# Single replacements in a minibinder designed against an RNA 2',3'-cyclic phosphodiesterase

The surface covered by the binder combined the faces of several β-strands with their adjoining loops, presenting aromatic side chains among arginines and lysines. It belonged to an RNA 2',3'-cyclic phosphodiesterase from Candidatus Pacearchaeota, and the binder was a 67-residue minibinder.

Target sequence: MNTTRTFICIDFPSEIIKEITRVQGLIKRKKFTGKLTKPENLHLTLKFLGNINEEVLKKVQTQLSKIKFPQLECRLVQTGTFNYKLRPRIAWIKILGLNKLQKQIDTTIDSFPQEKRFMSHLTIARIKYTKTPKELINHISQIKTKPLKFQINEFKIKSSELKSPTPIYKTLETYQSTPPTKPKQK

Starting binder sequence: MVAVDVYPIDEGYYYIKFYDEDSDDVTPYYSYILDRDEDQSFYVDFNGERFYVEVKDGDVTVERVDR

Modelled complex:
Amino acid sequence: MNTTRTFICIDFPSEIIKEITRVQGLIKRKKFTGKLTKPENLHLTLKFLGNINEEVLKKVQTQLSKIKFPQLECRLVQTGTFNYKLRPRIAWIKILGLNKLQKQIDTTIDSFPQEKRFMSHLTIARIKYTKTPKELINHISQIKTKPLKFQINEFKIKSSELKSPTPIYKTLETYQSTPPTKPKQK
Amino acid sequence: MVAVDVYPIDEGYYYIKFYDEDSDDVTPYYSYILDRDEDQSFYVDFNGERFYVEVKDGDVTVERVDR
Repeated sequence: MNTTRTFICIDFPSEIIKEITRVQGLIKRKKFTGKLTKPENLHLTLKFLGNINEEVLKKVQTQLSKIKFPQLECRLVQTGTFNYKLRPRIAWIKILGLNKLQKQIDTTIDSFPQEKRFMSHLTIARIKYTKTPKELINHISQIKTKPLKFQINEFKIKSSELKSPTPIYKTLETYQSTPPTKPKQK
Repeated sequence: MVAVDVYPIDEGYYYIKFYDEDSDDVTPYYSYILDRDEDQSFYVDFNGERFYVEVKDGDVTVERVDR
């Protein structure tokens, strides 16, 4: 039985990728063992589907194609970490503007468990080891993002394939916002 | 009183955070990152309260245990 590791996400415009890269550079000012998320792998997961077969994937894609949503204004806010016990494991940036879309996706794909809580976050680094865990947690949490706003007019369903040295993500389908997006003022 | 937040994080993981919701701004907490594809169960003791954590069939549950 062929299965595909599948998730639903958004990608970021280049100016947001640039700011994320700047924040990653600030994170590295404290020493740790780990990996920064590569620019091509930066995304925000709205829902993880796990390993699903082709029949389930087609059903999900049909359900997603029926979702109608407006162009969304999003913004970067604070940074933080997810910890295992008292050790930092994941550094992230919180993003506002996606909760309604996530809820819409979550309820539309009714053959999957709904998320008990959604905290809209972008993973920017994975931390394997640090000898100063409290200092690193505080350092990351004190980094300030520029208050950049950006528009999201699409979301995607992607496959994830574990390959060395980093995973490979492939876009399976893209879903556009239903009202026409307004042109950017640049 | 101890509160428990459960978040999906990364592709295929859950984040579980135990904290005292009645404390000041600088609240100590304890947390776990669990692979949803690895069935497991264990107890967590935090601030005098006990919880049973279970990951089964890709889902996570956390229950307060009375003793």

Nothing was measured in the laboratory: all structures and effects on binding were computed. Each trial made one replacement in the incumbent, the best design up to that point, and was judged against it.

## 1. I33F

The binder's I33, on its third strand, lay against target residues F82, N83, Y84 and R89. Once I33F was introduced, the predicted interaction weakened sharply, and the starting design remained the incumbent. The variant could not be placed reliably on the target. A rigid aromatic ring was probably too large for the space that isoleucine had filled.

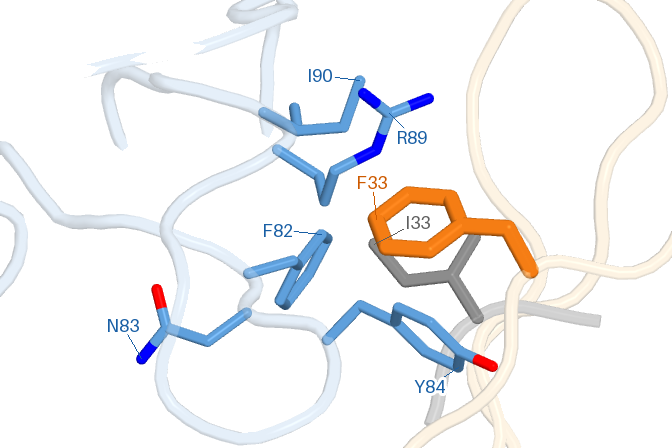
Binder replacement I33F beside target F82, N83, Y84, R89 and I90, with the old side chain in gray, the new one in orange and target residues in blue. Each close-up shows one of several predicted models, with close polar atoms joined by dashes; only those that persist from model to model count as bonds in the text.

## 2. R36D

R36, in a binder loop, only grazed the target's F48. After R36D, the binder showed a large loss in predicted affinity, and the replacement was discarded. No dependable binding geometry emerged. So light a contact did not explain the size of the loss, although reversing a charge in an already acidic binder may have contributed.

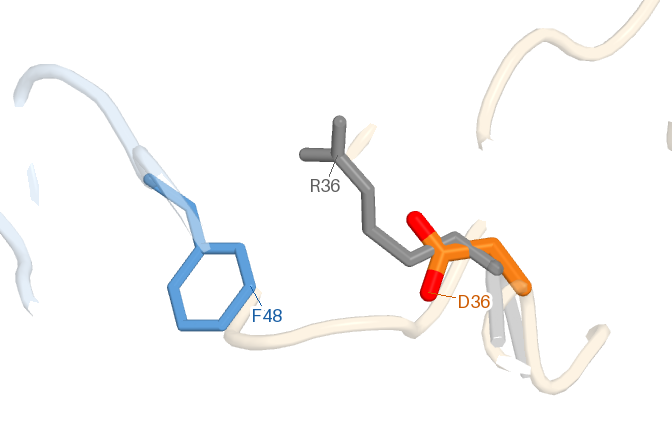
R36D, overlaid on the incumbent's pose, near target F48.

## 3. E11Y

The binder's loop residue E11 formed a salt bridge and a backbone hydrogen bond with target R5. It also hydrogen-bonded to H43 and Y169 and rested against F7, F48 and Y169. When introduced into this binder, E11Y severely impaired modelled binding and was rejected. The variant's position on the target was uncertain. Tyrosine presumably fitted poorly because it brought bulk to a polar site while removing the charge that complemented R5.

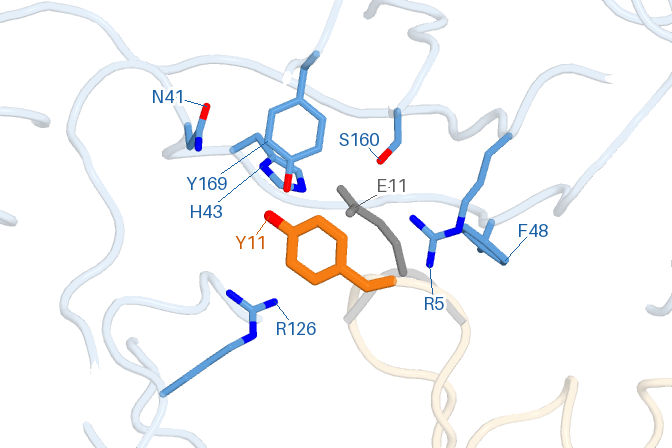
E11Y, overlaid on the incumbent's pose, among target R5, N41, H43, F48, R126, S160 and Y169.

## 4. T27S

T27, in the loop preceding the binder's third strand, had no lasting contact with the target. The predicted grip of the T27S variant loosened, so threonine was kept. No trustworthy pose was obtained. The contacts offered no explanation, but losing threonine's methyl group may have made the loop more mobile.

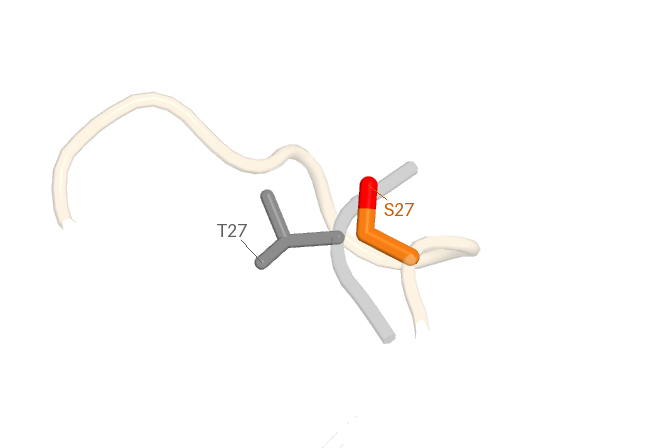
T27S, overlaid on the incumbent's pose, with no target residue near enough to draw.

## 5. Y30E

Y30, on the binder's third strand, leaned on the target's loop residues K85 and L86. With the binder carrying Y30E, its expected affinity held roughly steady, and the incumbent was unchanged. E30 merely brushed K85, while binder D37 gained a salt bridge with target R5. That distant pairing may have offset the lost aromatic packing.

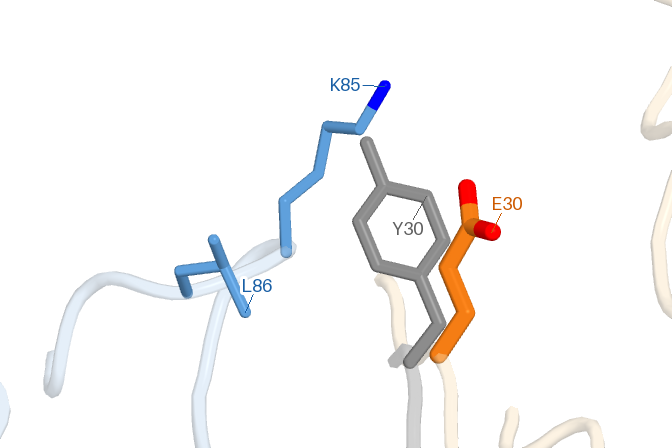
Y30E beside target K85 and L86.

## 6. P8E

P8, on the binder's first strand, sat against target E115. With P8E introduced, the computed affinity fell steeply, and proline was retained. The variant had no well-defined placement. Glutamate would have brought a negative charge close to E115 and removed proline's constraint on the backbone, either of which could have been responsible.

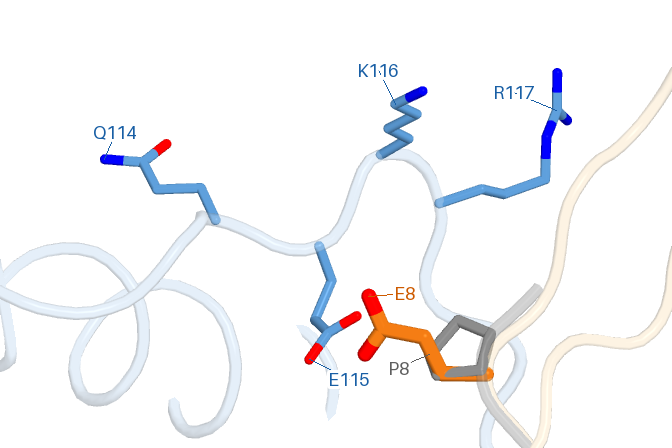
P8E, overlaid on the incumbent's pose, beside target Q114, E115, K116 and R117.

## 7. P28L

The binder's loop residue P28 made no consistent contact with the target. Once P28L was introduced, the predicted interaction strengthened, and this variant became the incumbent. L28 likewise had no stable partner on the target, so direct contacts did not account for the gain. Removing the proline may have let the loop adopt a more suitable shape.

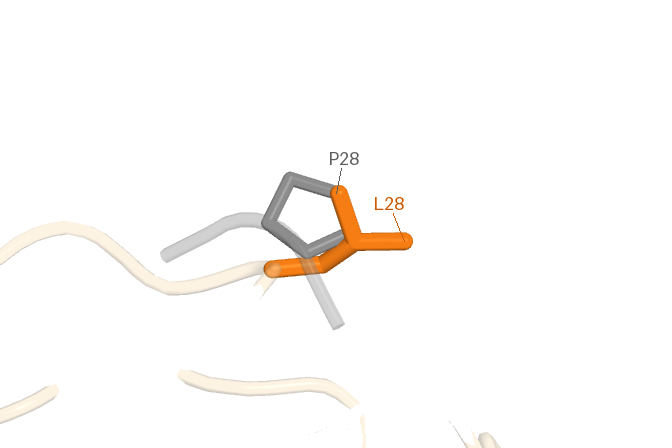
P28L, with no target residue close enough to be shown.

## 8. Y29D

Y29, in the same binder loop, hydrogen-bonded to target N83. After Y29D, the binder showed a large gain in predicted affinity, and the new incumbent carried P28L/Y29D.

D29 itself touched target K85 and L86 only lightly. Binder T27, however, now lay against K134 and I137 on a target helix, and binder S31 exchanged its hydrogen bond to the N83 backbone for packing against that residue. The smaller side chain apparently allowed the loop to settle against the helix, and its negative charge may have suited the nearby lysines.

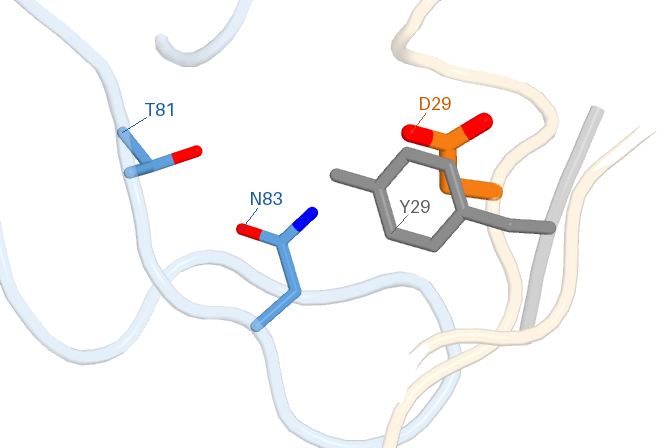
Y29D near target T81 and N83.

## 9. S31G

S31, on the binder's third strand, rested against target N83 and shared a backbone-to-backbone hydrogen bond with K85. When introduced into this binder, S31G improved predicted binding, making P28L/Y29D/S31G the incumbent.

G31 preserved the bond to K85. Binder D29 gained a backbone hydrogen bond to target N83, P8 reached target F118, and D59 formed a salt bridge with target R117. Meanwhile, binder Y7 lost its packing on F82 and R117, and I33 lost its packing on F82. Removing the side chain probably made room near N83 and let the binder shift its seating.

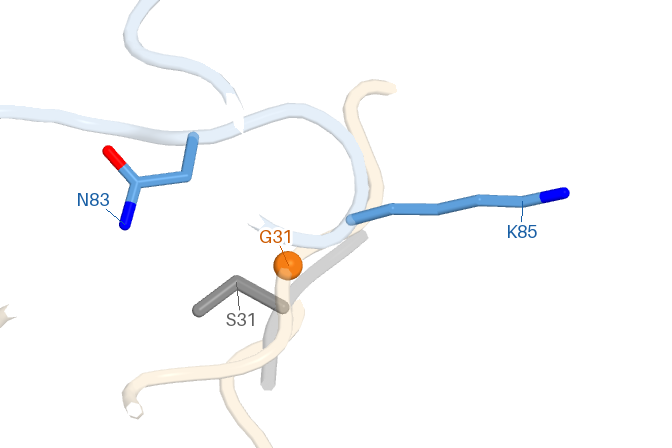
S31G beside target N83 and K85.

## 10. D10E

The binder's loop residue D10 formed a salt bridge with target R126. The modelled grip of the D10E variant neither tightened nor loosened appreciably, and aspartate stayed. E10 kept the bridge and added hydrogen bonds to target H43 and T123. Binder E11 gained a salt bridge with target R5, and binder R36 left F48 to pair with E115. The site seemed to accept either acid, with no net benefit from the added polar contacts.

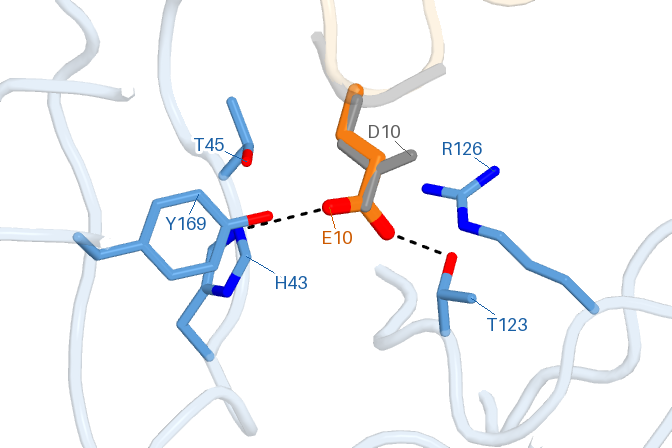
D10E among target H43, T45, T123, R126 and Y169.

## 11. L28F

In the incumbent, the binder's L28 skimmed target L86 and K134. With the binder carrying L28F, its predicted affinity stayed about level, and leucine was kept. F28 made the same faint contacts, suggesting that this peripheral position had room for a ring but little surface for it to cover.

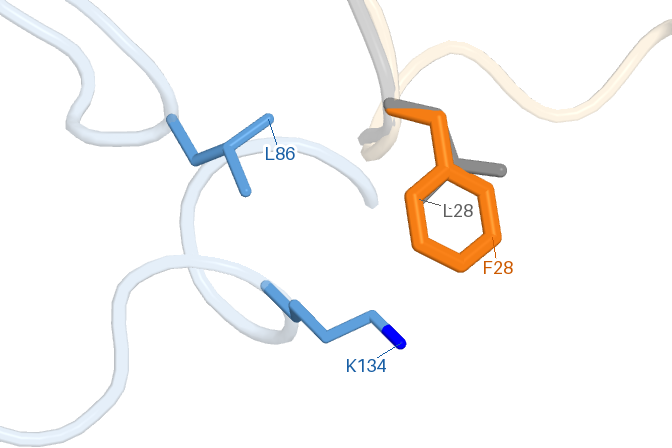
L28F near target L86 and K134.

## 12. D37N

D37, in a binder loop, was in marginal contact with target R5. With D37N introduced, the computed affinity was essentially unchanged, and the replacement was not adopted. N37 had no persistent target contact. Binder E11 gained a salt bridge with R5 and D10 a hydrogen bond to target T45, while R36 lost its packing on F48. The charge at position 37 appeared dispensable, perhaps because E11 could engage the same arginine.

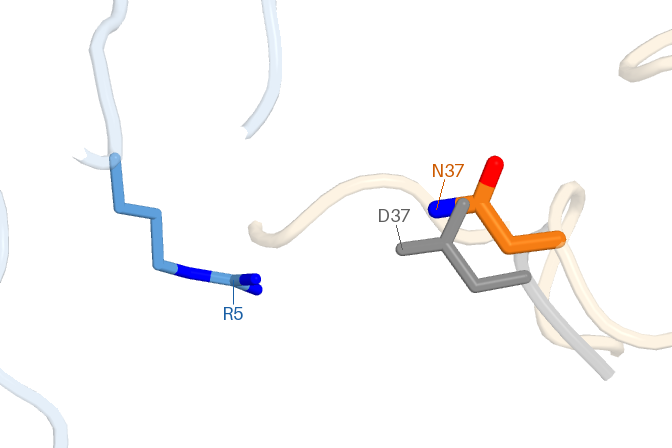
D37N near target R5.

## 13. V26I

The binder's loop residue V26 lightly touched target N83 and the helix residues I137, N138 and S141. Once V26I was introduced, the predicted interaction persisted at about the same strength, so the incumbent stood. I26 packed against I137, but one extra carbon at the rim of the interface probably buried too little surface to matter.

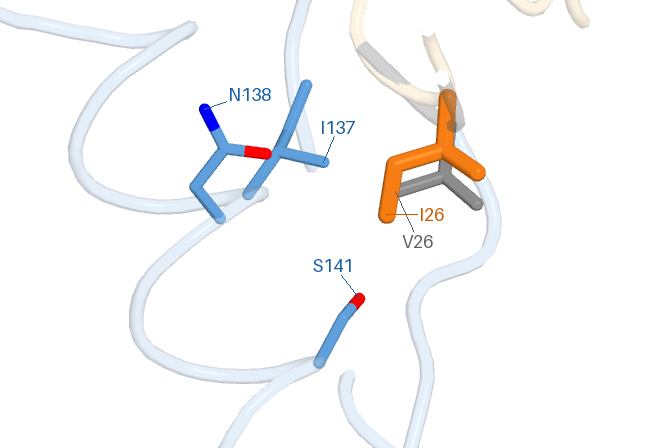
V26I beside target I137, N138 and S141.

## 14. T27V

The binder's T27 lay against target K134 and I137 in the incumbent. After T27V, the binder showed a loss in predicted affinity, and threonine was retained.

V27 kept both contacts, but others shifted. Target R117 lost its interactions with binder V6, D59 and V60 and paired with D5 instead. Binder Y32 gained packing on target K85, and R36 a salt bridge with E115. Valine lacks threonine's hydroxyl, while serine, unfavorable on the starting design, lacks its methyl. Both groups may therefore have helped to position the loop.

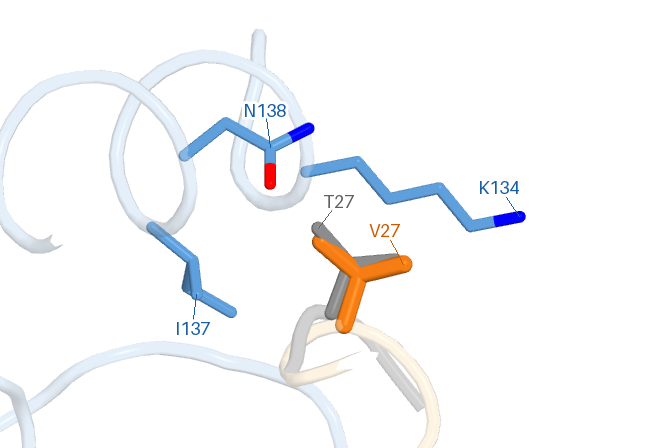
T27V beside target K134, I137 and N138.

## 15. I9Y

I9, on the binder's first strand, nestled against target F82 and H121. When introduced into this binder, I9Y greatly impaired predicted binding and was discarded. No reliable pose was found. The space beside the target's rings probably suited a compact aliphatic group and could not accommodate a longer phenol.

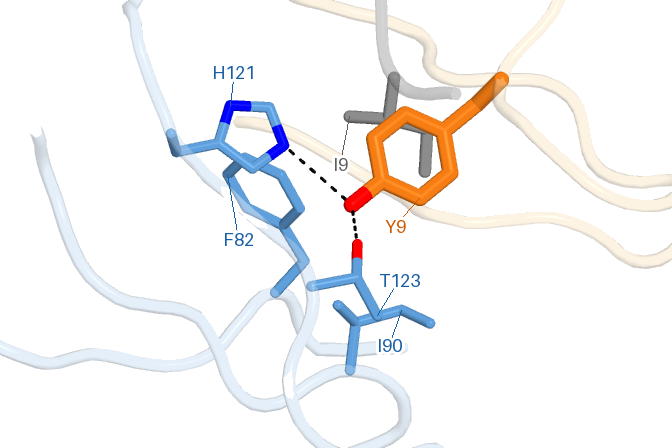
I9Y among target F82, I90, H121 and T123.

## 16. Y30E

The binder's Y30 still rested on target K85 and L86, now in the P28L/Y29D/S31G background. The predicted grip of the Y30E variant loosened, and tyrosine was kept. E30 packed on K85 but no longer on L86, and binder Y32 also came to lie against K85. The same replacement had been roughly neutral in trial 5. Here no compensating salt bridge appeared, and the new acid adjoined D29, so lost packing and local repulsion were both plausible causes.

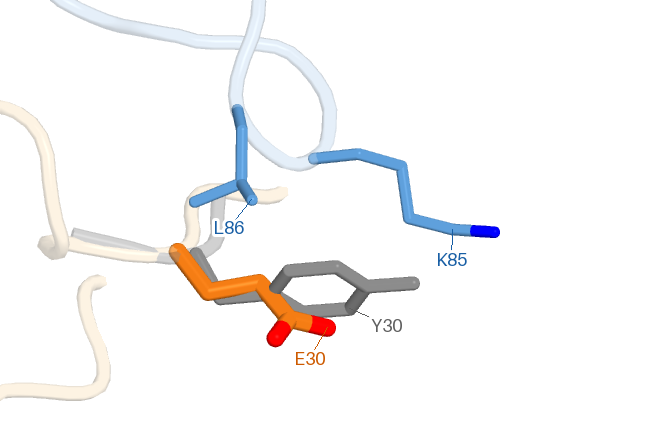
Y30E next to target K85 and L86.

## What this target wants from a binder

The best design was P28L/Y29D/S31G, which had a confidently modelled interface and was predicted to bind far better than the starting design.

Final binder sequence: MVAVDVYPIDEGYYYIKFYDEDSDDVTLDYGYILDRDEDQSFYVDFNGERFYVEVKDGDVTVERVDR

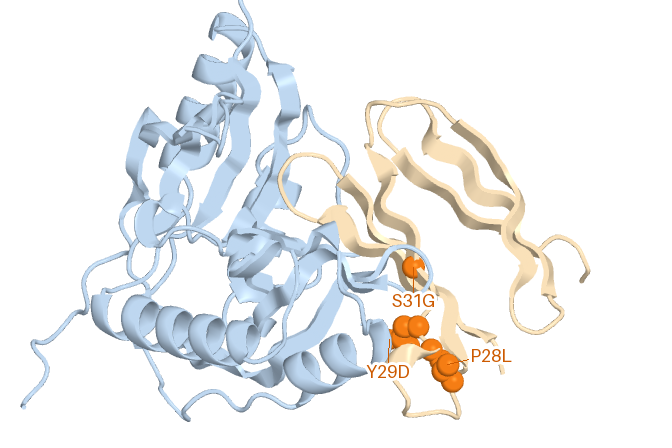
The whole final complex, with the target in pale blue, the binder in pale orange and the side chains that differ from the start as orange spheres.

The predictions favored compact nonpolar side chains on the binder's strands: I9 against target F82 and H121, I33 against R89, and P8 against E115, R117 and F118. Aromatic residues lay at binder positions 15, on target F82 and N83, and 32, on Y84, though neither was varied. Tyrosine was preferred to glutamate at position 30, over K85 and L86, once the neighboring residues had changed.

Acidic binder residues complemented the target's arginines. Either aspartate or glutamate served at position 10 opposite R126, D59 paired with R117, and glutamate was preferred to tyrosine at position 11, whose backbone bonded to R5.

All the predicted gains came from binder positions 28 to 31. They favored leucine or phenylalanine over proline at 28, aspartate at 29 and glycine at 31, with backbone hydrogen bonds to target N83 and K85. Threonine was the preferred residue at 27, against the target helix. Modest changes at 26 and 37 made little difference.

The predictions argued most strongly against aromatic rings at binder positions 9, 11 and 33, and against acids in place of P8 or R36. Overall, they favored preserving the close-fitting strand contacts while easing the binder's approach to target N83 and K85.